# Exploring a minibinder's interface with a DUF1905 protein

The target is a DUF1905 domain-containing protein from Actinomycetes.

Target sequence: MEIEFSGELVEWRGPSPYHFVPLPPDEADLVDEVKADVVYWGVVPVRAWIGDTEFTTSMFPREDTWFLPVKDAVRRAEQLELGEVVPVRLQVGRD

Starting minibinder: NFSDRDIIFLFAADVVEVLMSKESREEKIRLIKKTYEEALAELRGNPEMERRLRRLFREALRKLQ

Structure prediction before any mutation:
Amino acid sequence: MEIEFSGELVEWRGPSPYHFVPLPPDEADLVDEVKADVVYWGVVPVRAWIGDTEFTTSMFPREDTWFLPVKDAVRRAEQLELGEVVPVRLQVGRD
Amino acid sequence: NFSDRDIIFLFAADVVEVLMSKESREEKIRLIKKTYEEALAELRGNPEMERRLRRLFREALRKLQ
């Protein structure tokens, strides 16, 4: 299952700052349709591409969508800025 | 702020990455323990969520048995 979307890079401040791209509603619905086949402990494993950077992570549910974590290495490699609208290609389930 | 629920999900996401990695079984155990300790520190003062985190941690280690 492959999905393409654009979303805004947001920061969440805990003990350390975390960065995410929330999925838009239509793409979140697509993930919800297939999640039973791929969900693991309430998270959805994915392979993702932002620009030239490929990475793996797991999305988790928050605010009625899925949040895609964007680790510092990815953010620095693609020079992403807070609030930037980021094009993302996702492979849901990463087999 | 992350809720305690969000901390549990972040722990789960990190553990999934470790379990799917090419690291040795022993390195995976070490990484999961480290991640567990970091998550547990963020949950101090919430015994119910600490118990939930410990259950998930034990399940993750069981998958490596």

Every structure and binding outcome here comes from a prediction model, not from an experiment.

## 1. F9Y/E59F

The starting design is the first reference, the best design so far. Its F9 rests against target G42, V43, F60 and P61, while its E59 hydrogen-bonds to target W41.

Predicted binding is reduced. Y9 keeps most of those neighbors, but F59 finds no stable partner. The lost W41 bond is a plausible cause, though neither swap is tested alone.

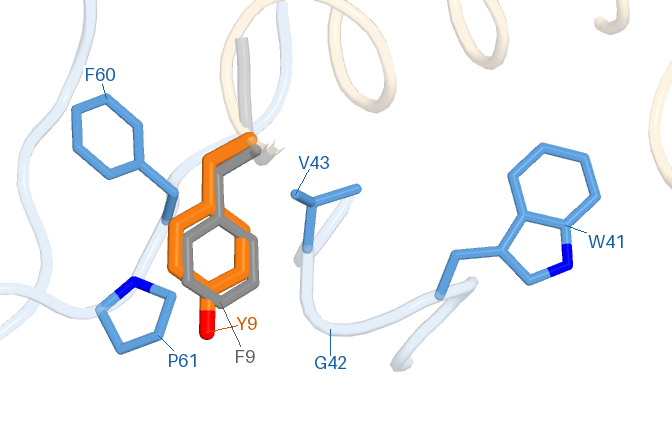
F9Y, with the old side chain gray, the new one orange, and target W41, G42, V43, F60 and P61 blue. Here and below, any dashes link polar atoms that lie close in one sampled model; a bond that most other predictions lack is treated as absent in the text.

## 2. N1E/E59L

Binder N1 only grazes target W12 and R62, and E59 bonds to target W41.

This variant also reduces predicted binding. E1 engages both of its neighbors, but L59 hardly reaches W41. Again, a hydrophobic replacement may cost a useful hydrogen bond.

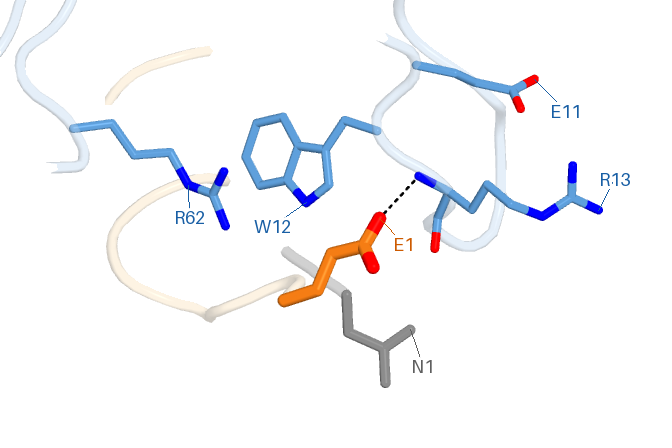
N1E beside target E11, W12, R13 and R62.

## 3. N1W/E17L/L56V/E59L

Binder E17 hydrogen-bonds to target T56 and the T57 backbone, and forms a salt bridge with R94. Binder L56 and E59 touch target W41, while N1 skims target W12 and R62.

Predicted binding falls sharply, and the binder cannot be placed reliably. Removing two polar anchors together could be responsible.

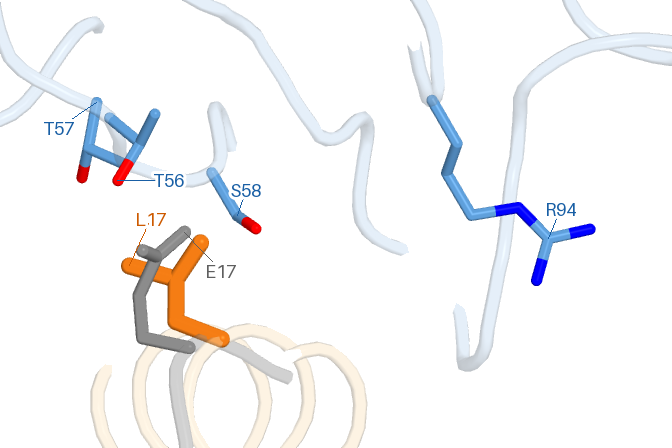
E17L with target T56, T57, S58 and R94.

## 4. M20A/E42N

M20, on the binder's first helix, touches target P45 and R94. E42, on its second, meets target P15.

Predicted binding improves, making this the reference. A20 retains only R94, and N42 stays against P15. Elsewhere, binder F2 gains target F60 and R62 while several other contacts disappear, so the contacts offer no clear explanation.

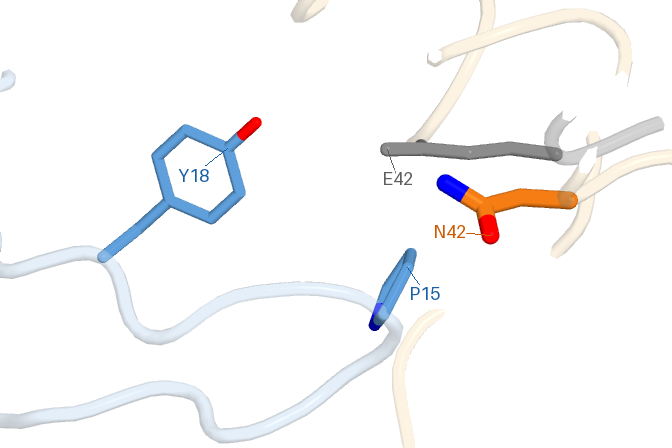
E42N near target P15 and Y18.

## 5. F2H/L10A

Both binder residues cover an aromatic patch: F2 touches target W12, F20, F60 and R62, and L10 touches target W12, Y18 and F20.

The pair greatly reduces predicted binding. H2 reaches only target G14, and A10 only Y18. The smaller or more polar side chains probably leave the patch poorly buried.

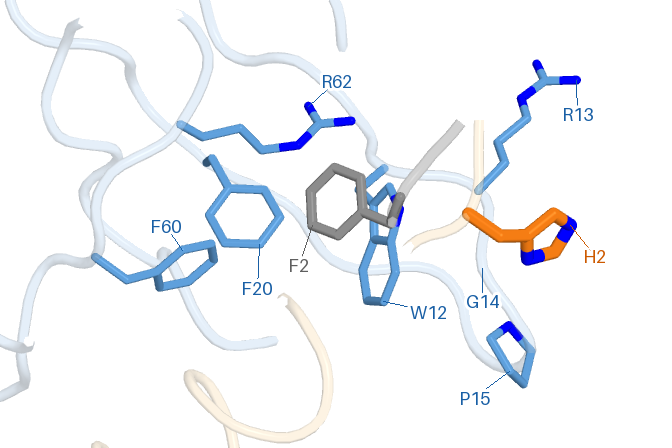
F2H among target W12, G14, F20, F60 and R62.

## 6. D6F/L10K/E17R/N42D

Binder D6 forms a salt bridge with target R62, and L10 covers the aromatic patch. Binder E17 bonds to target T56, and N42 touches target P15.

Predicted binding is much reduced, with no dependable model of the complex. Possible causes include burying lysine's charge among aromatic rings and bringing arginine near target R94.

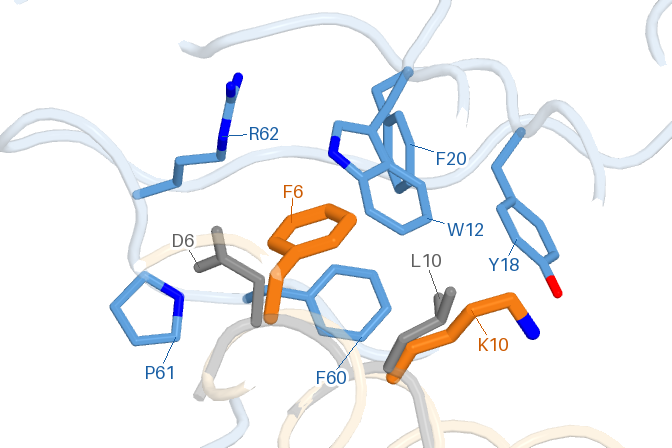
L10K and D6F with target W12, Y18, F20, F60 and R62.

## 7. S3T/D6I/F9Y/V16I

Binder S3 has no lasting contact, and D6 pairs with target R62. Binder F9 lies on target G42, F60 and P61, and V16 on target Y40.

Predicted binding improves, and all four swaps carry forward. T3 reaches target W12, and I6 spans target W12, F60 and R62. Y9 adds target V43, while I16 adds target W41 and P45. Together, the broader hydrophobic contacts seem to outweigh the lost salt bridge.

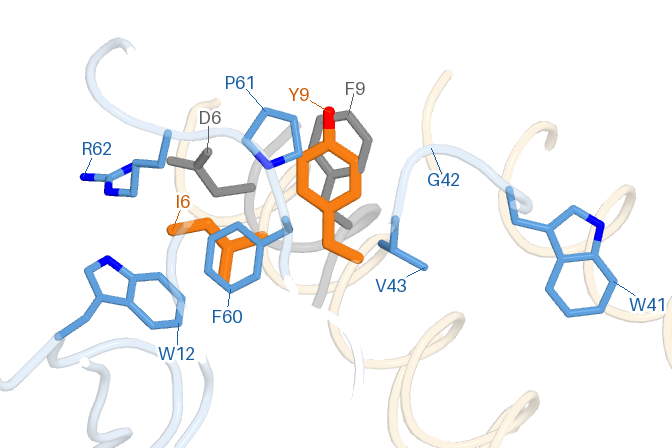
F9Y and D6I beside target W12, V43, F60, P61 and R62.

## 8. L56I

L56, on the binder's third helix, leans against target W41.

This single swap improves predicted binding and joins the reference. I56 touches the same tryptophan, so the contacts don't explain the gain. Branching closer to the backbone may give a better fit.

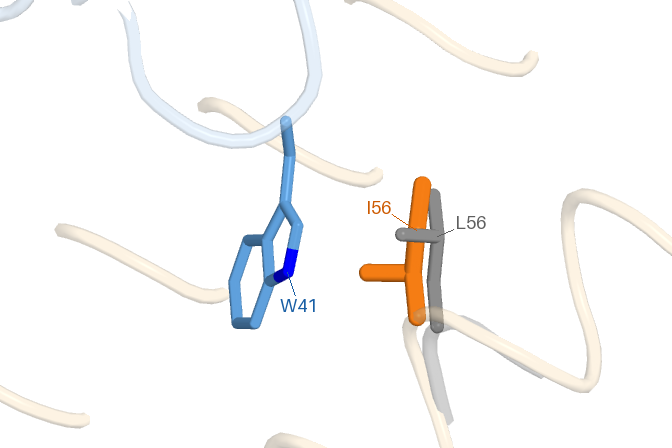
L56I next to target W41.

## 9. I6T/E17P

Binder I6 sits against target W12, F60 and R62, while E17 bonds to target T56 and R94.

Predicted binding drops. T6 loses R62, and P17 makes neither bond. Proline can also distort a helix, which may add to the cost.

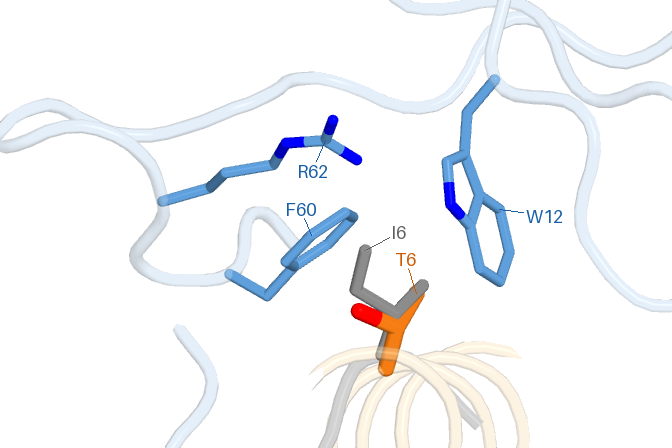
I6T with target W12, F60 and R62.

## 10. F2E/E17T

By now, binder F2 touches only target R62. Binder E17 still links to target T56 and R94.

The result is improved predicted binding and a new reference. E2 forms a salt bridge with R62, and T17 keeps a T56 hydrogen bond while giving up R94. Binder I7 and L10 gain target P15 and P69, respectively. Restoring an acidic partner for R62 plausibly helps, though that swap isn't isolated.

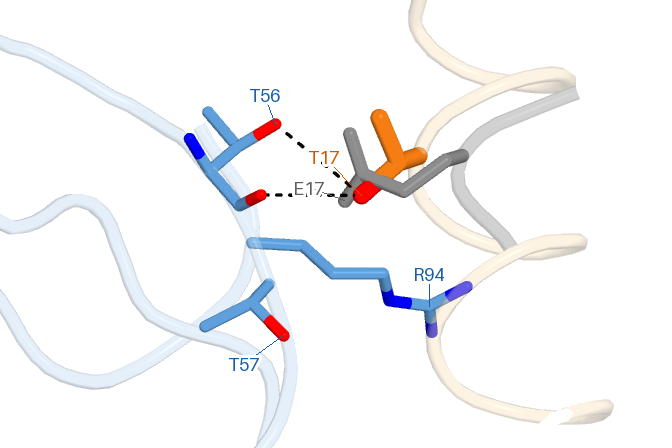
E17T near target T56, T57 and R94.

## 11. T3Y/K63M

Binder T3 touches target W12, and K63 hydrogen-bonds to target Y40.

Predicted binding is essentially unchanged, so the reference stays. Y3 extends to target G14 and P15, while M63 loses the hydrogen bond. The effects may cancel, or both may be small.

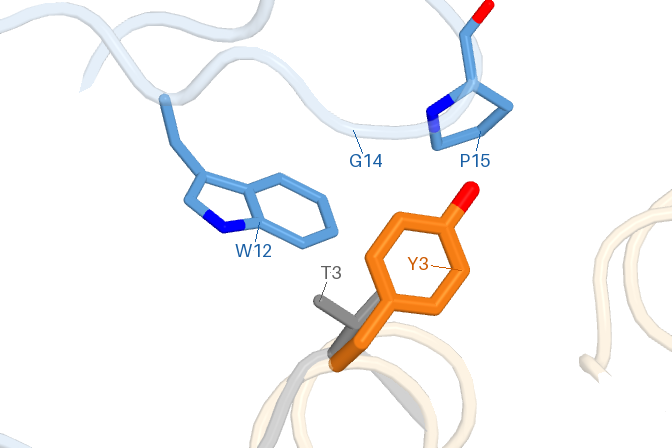
T3Y alongside target W12, G14 and P15.

## 12. I6W

Binder I6 occupies the space by target W12, F60 and R62.

Tryptophan here strongly reduces predicted binding. W6 adds target F20 and F67, but binder L10 shifts from target F20 and P69 to F60. The bulky ring probably crowds its neighbor, a reminder that more contacts need not mean a better fit.

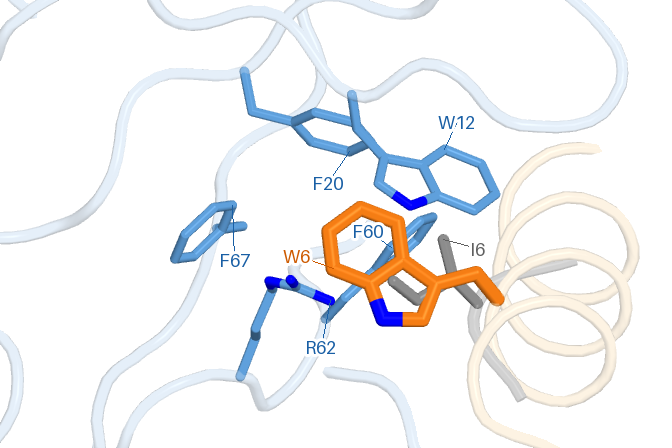
I6W among target W12, F20, F60, R62 and F67.

## 13. E2L/I6D/A20E/N42E

Binder E2 pairs with target R62, and I6 touches target W12, F60 and R62. Binder A20 has no regular partner, and N42 meets target P15.

Predicted binding is reduced. D6 takes over the salt bridge and L2 settles on the aromatic patch, while binder T3 and I7 lose their contacts. E20 touches target R94, and E42 keeps P15. Exchanging the acidic and hydrophobic roles of positions 2 and 6 may seat the helix less well.

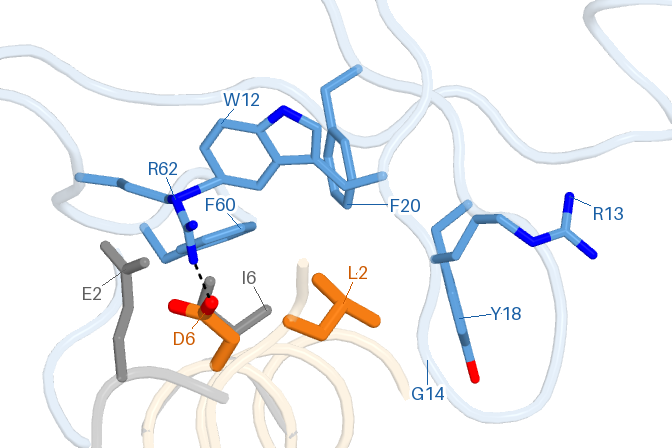
E2L and I6D near target W12, Y18, F20, F60 and R62, with the old binder overlaid on the new pose.

## 14. I6L/D14T

Binder I6 contacts target W12, F60 and R62, and D14 forms a salt bridge with target K71.

A large reduction in predicted binding follows. L6 misses R62, T14 loses K71, and binder T17 no longer bonds to target T56. Either the altered shape or the missing charge could be to blame.

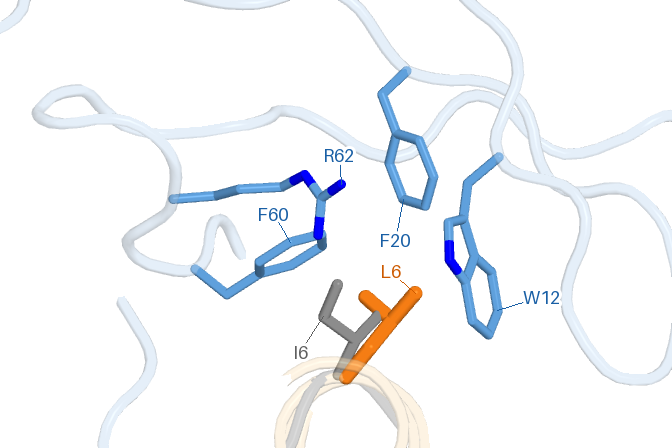
I6L beside target W12, F20, F60 and R62.

## 15. T17H

Binder T17 makes a hydrogen bond with target T56.

Predicted binding holds about level, and the reference keeps threonine. H17 preserves the bond and adds one to the T56 backbone. The position appears to accept differently shaped polar side chains.

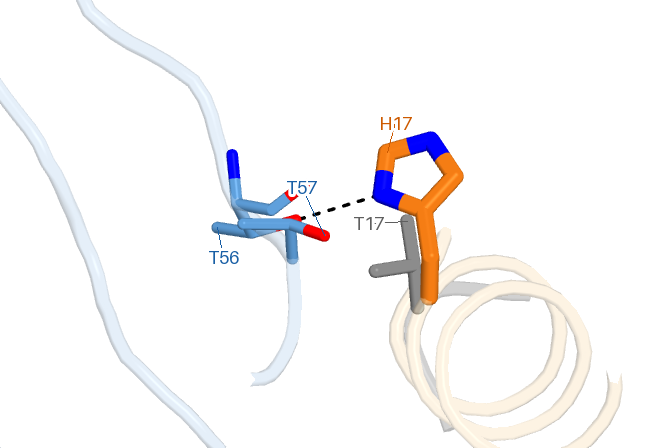
T17H with target T56 and T57.

## 16. E2T/I6L/I16T/A60L

Binder E2 and I6 share target R62, with I6 also on W12 and F60. Binder I16 nestles against target Y40, W41 and P45, and A60 just brushes W41.

Predicted binding declines steeply. Neither T2 nor L6 holds R62, and T16 trades its packing for a hydrogen bond to target S58. L60 reaches W41, but binder A12 and V15 lose it. The new contacts apparently cannot offset the combined losses.

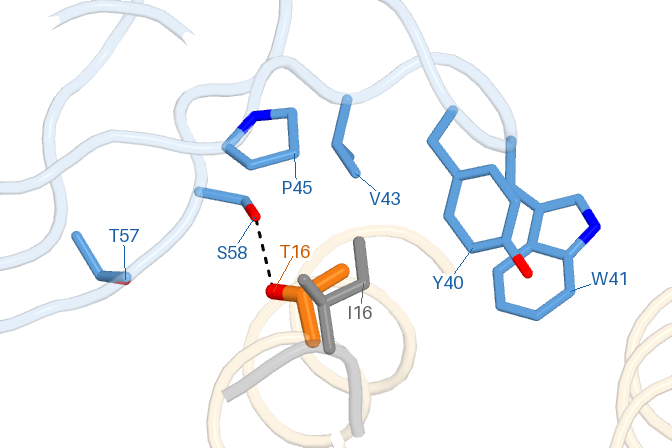
I16T among target Y40, W41, P45 and S58.

## 17. E2Y/I6Y

Binder E2 supplies the salt bridge to target R62, beside I6 on target W12, F60 and R62.

The two tyrosines greatly reduce predicted binding. Y2 makes only glancing contact. Y6 adds target F20 and a hydrogen bond to R62, but binder L10 loses target P69. As with tryptophan, crowding seems likely, perhaps compounded by the lost salt bridge.

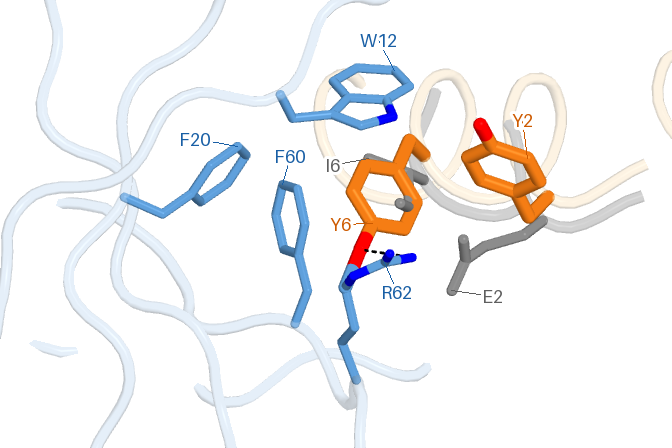
I6Y and E2Y with target W12, F20, F60 and R62.

## What this target wants from a binder

The best design is variant 10, with predicted binding greatly improved over the start. It carries F2E/S3T/D6I/F9Y/V16I/E17T/M20A/E42N/L56I.

Final sequence: NETDRIIIYLFAADVITVLASKESREEKIRLIKKTYEEALANLRGNPEMERRLRRIFREALRKLQ

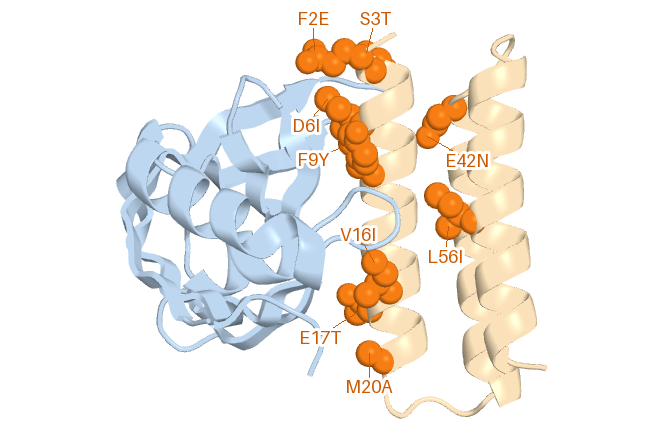
The final complex, with the target pale blue, the binder pale orange, and side chains changed from the start as orange spheres.

The predictions favor a hydrophobic face along the binder's first helix. I6 and L10 cover the aromatic patch of target W12, Y18, F20 and F60, while an aromatic ring at binder position 9 lies over target G42, V43, F60 and P61. Target W41 is a second hub, surrounded by binder A12, V15, I16, L19 and I56. At position 56, isoleucine is preferred to leucine.

Around that core, the favored design supplies polar partners: acids at binder positions 2 and 14 for target R62 and K71, and threonine at 17 for target T56, where histidine does about as well. Binder E59 bonds to target W41. Binder K63 bonds to target Y40, though this may be dispensable.

The clearest thing to avoid is bulk at position 6, where tryptophan alone greatly reduces predicted binding. Evidence from combined swaps also argues against shrinking or charging L10, making position 16 polar, putting proline at 17, or removing the acids at 14 and 59.